# Antibody Fv design against a Bradyrhizobium DUF3253 protein

The target is a DUF3253 domain-containing protein from Bradyrhizobium, possibly represented here by a single domain. The site spans helices, a strand and neighboring loops.

Target sequence: MKNPSPGMRRALRQAQLYGHLLVRNDRLYYPGGNHPICSVQVAREMVRSGWLRSQGGEYEITPEGQFAAETELSR

Starting Fv: VH: QVQLVQSGAEVKKPGASVKVSCKASGYTFTHYLINWVRQAPGQGLEWMGDIIFNASNPQYDKKFQGRVTMTRDTSISTAYMELSRLRSDDTAVYYCARDPLYVDDDETDIVWGQGTTVTVSS VL: DIQMTQSPSFLSASVGDRVTITCRASQGISDELAWYQQKPEKAPKRLIYAADTLDSGVPSRFSGSGSGTEFTLTISSLQPEDFATYYCQQDYNYPLTFGQGTKLEIK

The two are predicted to dock like this:
């Protein structure tokens, strides 16, 4: 149980925007993108946290991931 | 062409507050994450926190917990960082930096403000 | 918090030299590492993100490598404009943390 890192928040927002992220060379990309969003290792951590799910060689954001990406850290 | 223009230098006494502004010009319709980073004289870079401009969702380094507030006014494309109960070791240059939420060939660059010098002296 | 330790803290080199700066993280950060260049009285400029990806407009003499805990920034042929302080920065966990910096001076 934790908040996503800055890199994870960016990846989750990209997944939310584009619906899914693609895997290429062990990294995630938005469709048509040339710059890596995160590594597959980081994506698997987000899957373990319930924020992404793996589907057909791609990754999608879950409702939990959308909430986690937008949650403010408590004081 | 995107620029971030910060408010001018401030001289403050211990115990006061400072509010630094960071206004975007040249573009007003992109999603972005605003970081605040400071640098004491002769020292390295220190991350203070960030806020997602369209979601108003700040994250703070715990060392500033209770003293820092990061806000934004989307109507004038401006982000703010307020630091209260100032101490002499808060003397630093304060930077805002825009990090795009989208990653593509045209939008990967971070844009930095020019910095705002805050001097806290008794 | 993840501590980022750079080495060396100071580096003196000649134009044309191959320069390597290292950055070590106190725990694994995968490839979530950026390199910044800062010249005196100027804001930092990001050179590299995701450990090895050059930002647009950054000269190809700059390269990055590494994953996990050990990362390097390499300048393949040092130019006069490369005098600066270099920082690594992780964004794997909050809070974001920077290395202490490596000041690169010309001989």
């Amino acid at each position: 149980m934790k908040n996503p890192s800055p890199g994870m928040r960016r990846a989750l927002r990209q997944a939310q925007l584009y619906g899914h992220l693609l895997v290429r060379n062990d990294r995630l990309y938005y469709p048509g993108g040339n710059h890596p969003i995160c590594s597959v290792q980081v994506a698997r951590e987000m899957v373990r946290s319930g924020w992404l799910r793996s589907q057909g060689g791609e990754y999608e954001i879950t409702p939990e991931g959308q909430f986690a990406a937008e949650t403010e850290l408590s004081r | 062409q995107v620029q971030l223009v910060q408010s001018g230098a401030e001289v403050k006494k211990p115990g006061a507050s400072v509010k630094v502004s960071c206004k975007a010009s040249g573009y007003t319709f992109t999603h972005y994450l605003i970081n605040w980073v400071r640098q004491a004289p002769g020292q390295g870079l220190e991350w203070m926190g960030d806020i997602i401009f369209n979601a108003s969702n700040p994250q703070y380094d715990k060392k500033f917990q209770g003293r820092v507030t990061m806000t934004r006014d989307t109507s004038i494309s401006t982000a703010y960082m307020e630091l209260s109960r100032l101490r002499s070791d808060d003397t630093a240059v304060y930077y805002c930096a825009r990090d795009p939420l989208y990653v593509d060939d045209d939008e990967t660059d971070i844009v930095w403000g020019q910095g705002t010098t805050v001097t806290v002296s008794s | 918090d993840i501590q980022m330790t750079q080495s060396p803290s100071f580096l003196s080199a000649s134009v044309g030299d191959r320069v390597t700066i290292t950055c070590r993280a106190s725990q694994g950060i995968s490839d979530e590492l950026a390199w910044y260049q800062q010249k005196p009285e100027k804001a930092p400029k990001r050179l590299i993100y995701a450990a090895d990806t050059l930002d647009s407009g950054v000269p190809s003499r700059f390269s990055g490598s590494g994953s996990g805990t050990e990362f390097t920034l390499t300048i393949s042929s040092l130019q006069p404009e490369d005098f600066a302080t270099y920082y690594c920065q992780q964004d794997y966990n909050y809070p974001l943390t920077f290395g202490q910096g490596t000041k690169l001076e010309i001989k």

All structures and binding effects are predictions from modelled interfaces, not measurements. Numbering is sequential along each chain rather than by an antibody scheme. Each trial mutates the parent, the best design so far, and is compared with it.

## Across the CDR loops

Trial 1 combines heavy-chain D104Y with light-chain E32L and ranks lower than the start. Acids in CDR-H3 and CDR-L1 give way to an aromatic and an aliphatic side chain. Neither the start nor the variant is placed reliably on the target, so contacts cannot explain the result.

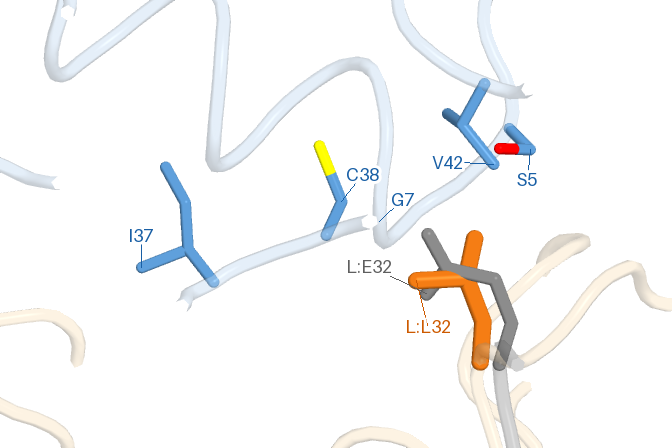
Light-chain E32L, with the old side chain gray, the new one orange, and target residues including Ile37, Cys38 and Val42 blue. Each close-up shows one of several predicted models, with close polar atoms joined by dashes; the text follows the consensus of the predictions, so the two can differ.

In trial 2, heavy-chain L33I/N57V/Y102P/D105S is disfavored by the calculation. It alters every heavy-chain CDR and puts a backbone-restricting proline in CDR-H3, but the binding mode stays uncertain.

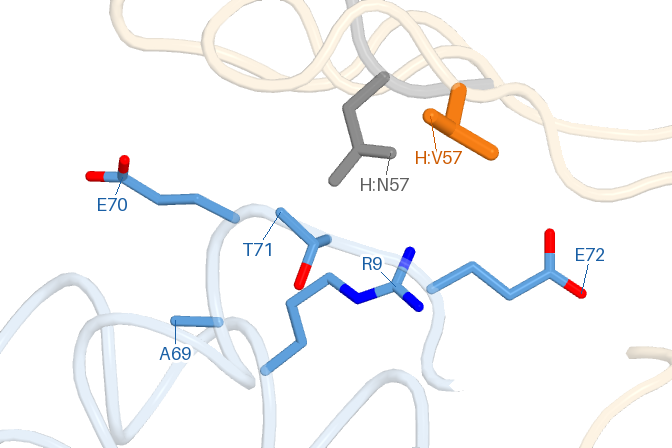
Heavy-chain N57V with target Arg9, Glu70 and Glu72.

Heavy-chain I52S/T108D with light-chain D31N, trial 3, also ranks lower. CDR-H2 loses hydrophobic bulk, CDR-H3 gains an acid and CDR-L1 loses one, with no dependable complex to interpret.

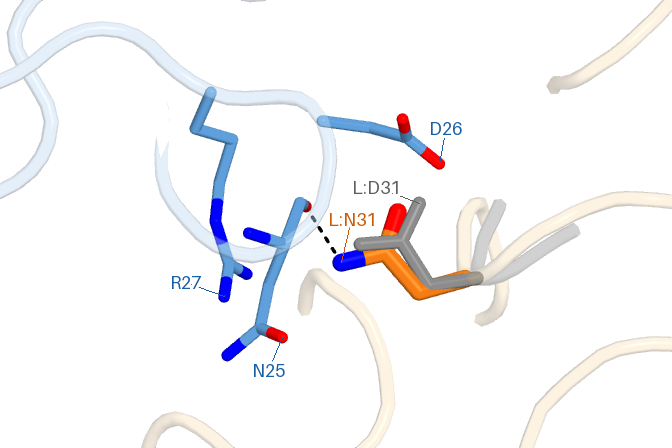
Light-chain D31N with target Asn25, Asp26 and Arg27, the parent overlaid on the new pose.

Trial 4 pairs heavy-chain I52K with light-chain N93L and is disfavored. CDR-H2 gains a positive charge and CDR-L3 a hydrophobic group, but their partners on the target remain unresolved.

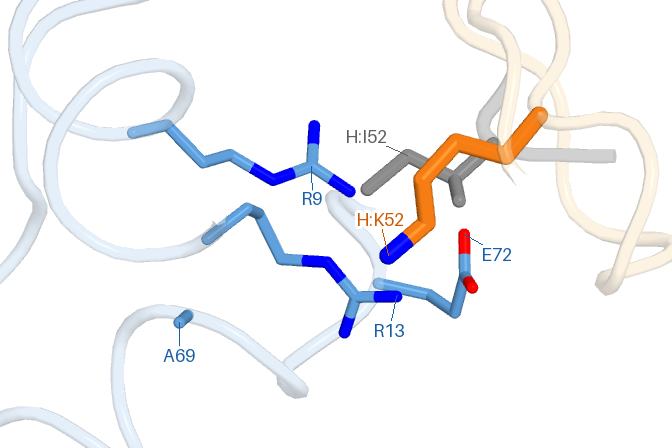
Heavy-chain I52K with target Arg9, Arg13 and Glu72.

Trial 5, heavy-chain D105W/T108L, ranks below the parent. Replacing these small polar CDR-H3 residues with bulky hydrophobic ones does not settle the antibody's position.

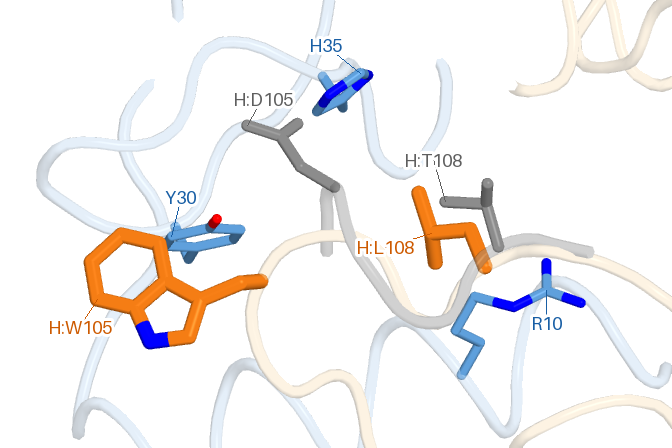
Heavy-chain D105W/T108L with target Arg10, Tyr30 and His35, the parent overlaid on the new pose.

Trial 6 introduces heavy-chain D99R/Y102F and light-chain Y94R, and the calculation disfavors it. CDR-H3 and CDR-L3 become more positive, again without a trustworthy placement. The start is still the parent.

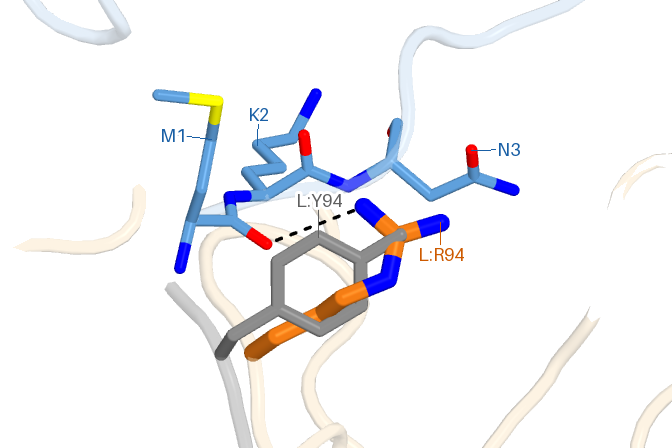
Light-chain Y94R with target Met1, Lys2 and Asn3, the parent overlaid on the new pose.

## The center of CDR-H3

With heavy-chain Y102I/V103L/D104T in trial 7, the modelled interface improves, and this design becomes the parent. The antibody now has a defined position: its Ile102 lies against target Arg13 and Leu17, its Leu103 against target Arg10, and its Thr104 grazes target Tyr30 and His35. Aliphatic side chains plausibly suit the leucine and the hydrocarbon stems of the arginines on this helix, though no single mutation can be credited.

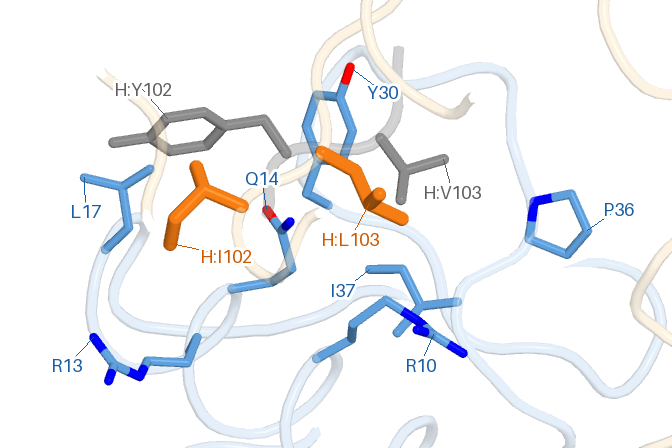
Heavy-chain Y102I/V103L with target Arg10, Arg13, Gln14 and Leu17.

Trial 8, heavy-chain D105E, ranks higher and is carried forward. The aspartate hydrogen-bonds through its backbone to target Tyr30 and His35. The glutamate keeps the backbone bond to Tyr30, adds side-chain bonds to that tyrosine and the backbone of target Asn34, and rests against target Gly33. The extra methylene probably lets the carboxylate reach into this loop.

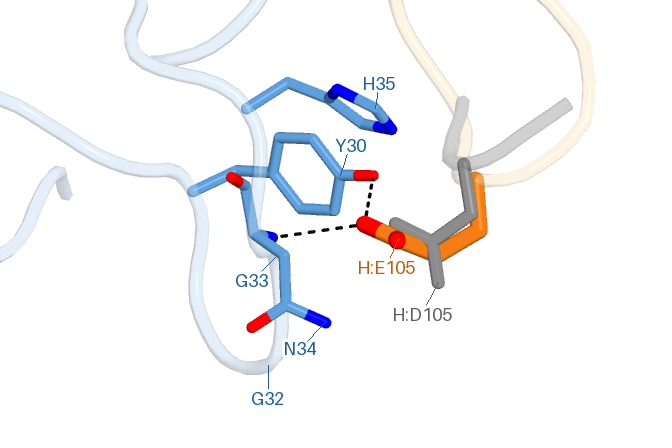
Heavy-chain D105E with target Tyr30, Gly33, Asn34 and His35.

## CDR-H2, CDR-L1 and the target's loops

Trial 9 combines heavy-chain F29S/A55S with light-chain D31T/D55E and is favored, giving the next parent. In CDR-H2, Ser55 hydrogen-bonds to the backbone of target Glu72 and touches Leu73, where alanine has no lasting contact. In CDR-L1, Thr31 exchanges a salt bridge to target Arg27 for a hydrogen bond and packing. The other mutated positions make no consistent contact before or after. Heavy-chain Asn57, Gln59 and Glu105 also gain contacts with target Glu72, Asn3 and His35, respectively, so the benefit may be distributed.

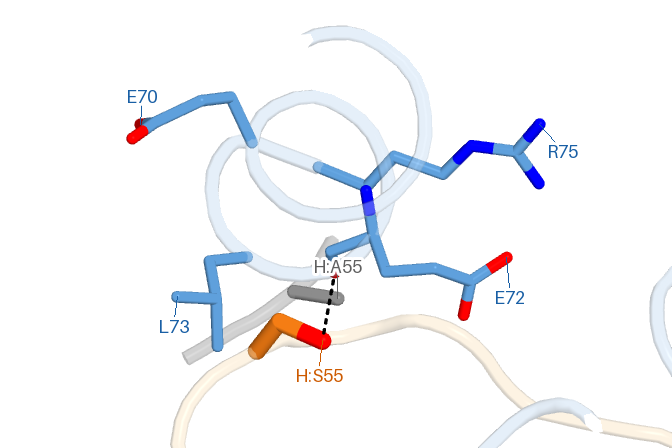
Heavy-chain A55S with target Glu72, Leu73 and Arg75.

Heavy-chain N54Y, trial 10, leaves the ranking essentially unchanged and is not kept. The CDR-H2 tyrosine packs against target Leu73, which asparagine only brushes, but the extra contact brings no evident advantage.

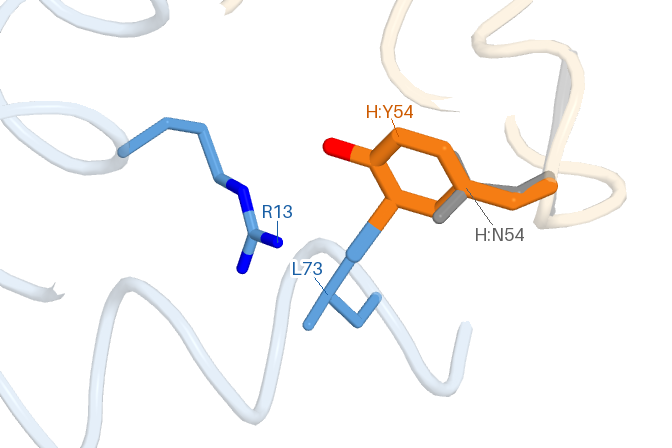
Heavy-chain N54Y with target Arg13 and Leu73.

In trial 11, heavy-chain T104S/E105S with light-chain S30Y/T31E makes the modelled interface deteriorate sharply. Heavy-chain Ser105 loses the glutamate's hydrogen bonds to target Tyr30, Asn34 and His35, while position 104 stays marginal. Light-chain Tyr30 hydrogen-bonds to target Glu45 instead of Ser39, and light-chain Glu31 touches target Arg27 with neither a hydrogen bond nor a salt bridge. The lost polar contacts are a likely cause, but their shares cannot be separated.

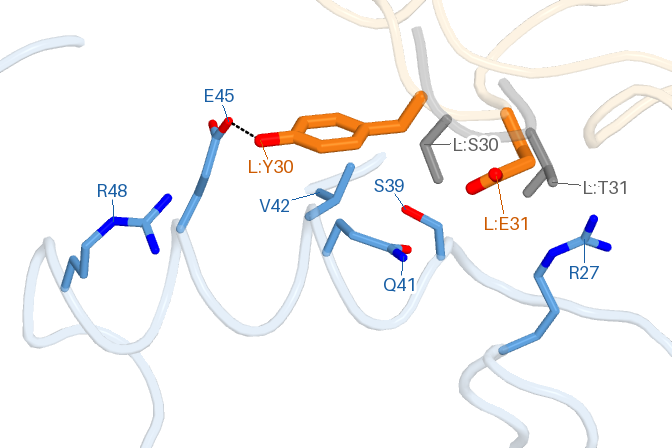
Light-chain S30Y/T31E with target Arg27, Ser39, Gln41 and Glu45.

## Around the target's helices

Trial 12, heavy-chain L101Q, ranks lower. This CDR-H3 leucine lies along target Arg9 and Arg10, whereas glutamine makes a hydrogen bond to the Arg10 backbone instead. Some CDR-H2 contacts with target Glu72 and Leu73 also disappear. Leucine's packing seems to be worth more here than the polar bond.

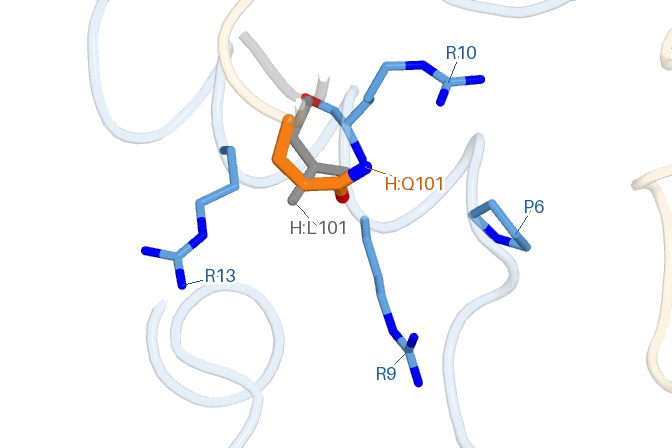
Heavy-chain L101Q with target Pro6, Arg9, Arg10 and Arg13.

Trial 13, heavy-chain I52E/T104I, is favored and becomes the parent. In CDR-H2, Ile52 sits against target Arg9 and Glu72, while Glu52 forms salt bridges with target Arg9 and Arg13. Heavy-chain Leu33, Leu101 and Leu103 gain packing, although heavy-chain Asp50 and His31 lose their bonds to those arginines. Since the new Ile104 only skims target Tyr30, charge pairing at position 52 is the likelier explanation, but this trial does not isolate it.

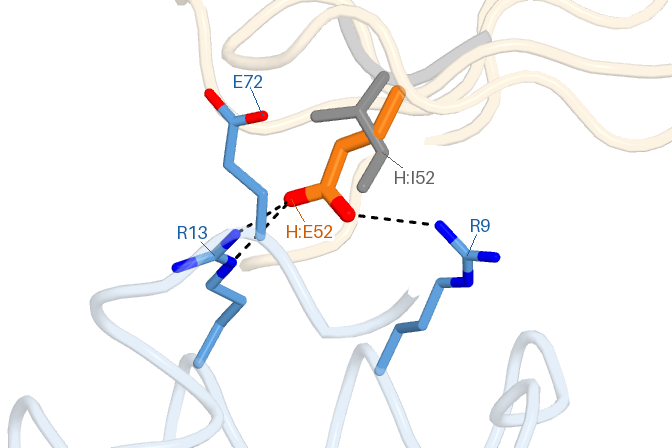
Heavy-chain I52E with target Arg9, Arg13 and Glu72.

Heavy-chain P100S/I102V with light-chain D52N/T53S, trial 14, ranks far lower. The shorter heavy-chain Val102 no longer reaches target Leu17, and Asn52 in CDR-L2 reduces a salt bridge with target Arg27 to a hydrogen bond. Either loss could matter. The serines keep their predecessors' contacts, though removing proline may loosen CDR-H3.

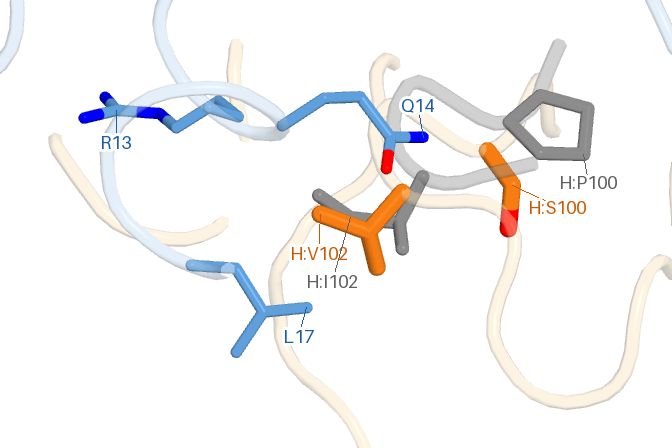
Heavy-chain P100S/I102V with target Arg13, Gln14 and Leu17.

In trial 15, heavy-chain E52F is strongly disfavored. Phenylalanine still meets target Arg9 and Arg13, but packing replaces the salt bridges and the antibody shifts. Heavy-chain Leu33 leaves target Pro6, and heavy-chain Leu101 leaves Arg9. As a single mutation, this supports the inference that the position needs negative charge more than bulk.

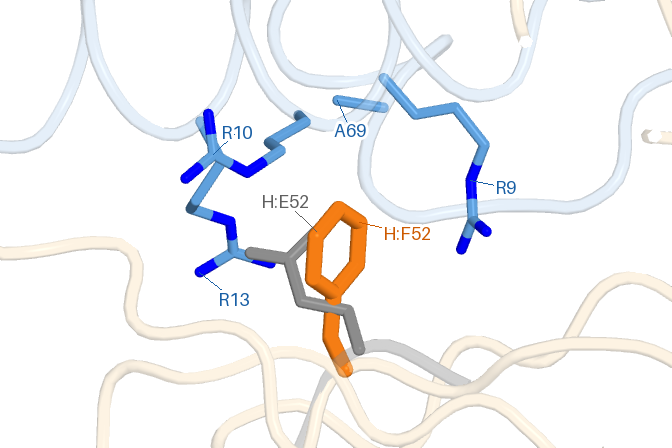
Heavy-chain E52F with target Arg9, Arg10 and Arg13, the parent overlaid on the new pose.

With heavy-chain E52N/L101V in trial 16, the modelled interface deteriorates severely. The mutations remove the charge paired with target Arg9 and Arg13 and shorten the side chain lying along target Arg9, Arg10 and Arg13. The variant can no longer be placed reliably, suggesting that the original residues together help anchor the antibody.

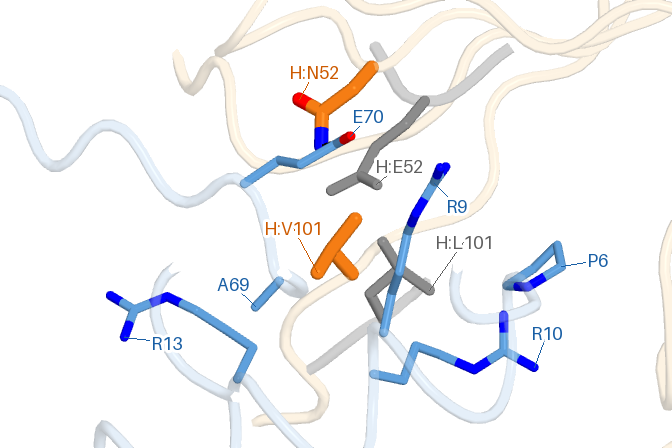
Heavy-chain E52N/L101V with target Pro6, Arg9, Arg10 and Arg13.

Trial 17 joins heavy-chain L103V/I104S to light-chain Y92F and ranks far below the parent. Heavy-chain Leu103 nestles among target Arg10, Gln14, His35 and Ile37, but in the shifted complex valine only grazes target Ser5, and heavy-chain Ser104 has no stable partner. In CDR-L3, Phe92 lacks the hydroxyl, loses the hydrogen bonds to target Gln41 and Glu45, and moves to the loop around target Gly33. Lost packing, lost hydrogen bonds or both may drive the rearrangement.

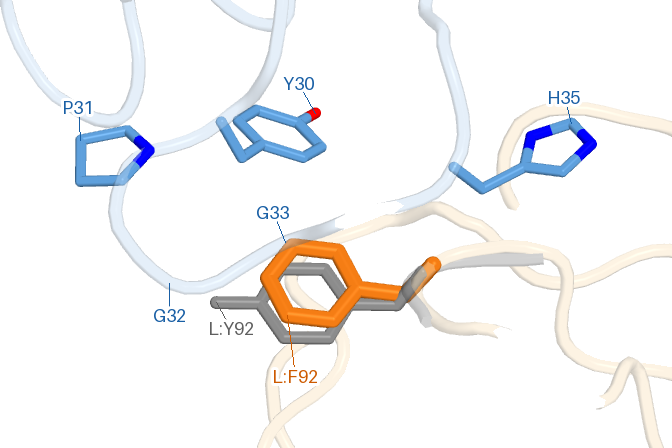
Light-chain Y92F with target Tyr30, Gly32 and Gly33, the parent overlaid on the new pose.

## The whole interface

The best design comes from trial 13 and ranks far above the start, with a confidently predicted interface. It carries heavy-chain F29S/I52E/A55S/Y102I/V103L/D104I/D105E and light-chain D31T/D55E.

Final Fv: VH: QVQLVQSGAEVKKPGASVKVSCKASGYTSTHYLINWVRQAPGQGLEWMGDIEFNSSNPQYDKKFQGRVTMTRDTSISTAYMELSRLRSDDTAVYYCARDPLILIEDETDIVWGQGTTVTVSS VL: DIQMTQSPSFLSASVGDRVTITCRASQGISTELAWYQQKPEKAPKRLIYAADTLESGVPSRFSGSGSGTEFTLTISSLQPEDFATYYCQQDYNYPLTFGQGTKLEIK

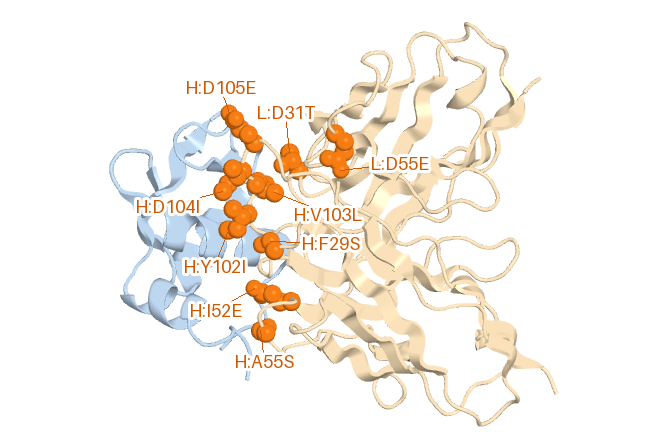
The final complex, with the target pale blue, the binder pale orange and side chains that differ from the start as orange spheres.

The predictions favor a binder that meets the target's arginines with both acids and aliphatic packing. Heavy-chain Glu52 pairs with target Arg9 and Arg13, light-chain Glu32 and Asp91 with target Arg10, and light-chain Asp52 with target Arg27. Heavy-chain Leu101, Ile102 and Leu103 cover the helix from target Arg9 to Leu17. Around this core, heavy-chain Leu33 and light-chain Tyr94 and Leu96 offer nonpolar surfaces to target Pro6, and light-chain Tyr92 hydrogen-bonds to target Gln41 and Glu45. Glutamate is favored over aspartate at heavy-chain position 105, although its loop contacts are not among those seen in the final model.

The calculation argues most directly against replacing heavy-chain Glu52 with phenylalanine or heavy-chain Leu101 with glutamine. On the less specific evidence of combined mutations, it also disfavors shortening heavy-chain residues 101 to 103 to valine, trimming heavy-chain Glu105 to serine, neutralizing light-chain Asp52 and removing the hydroxyl of light-chain Tyr92.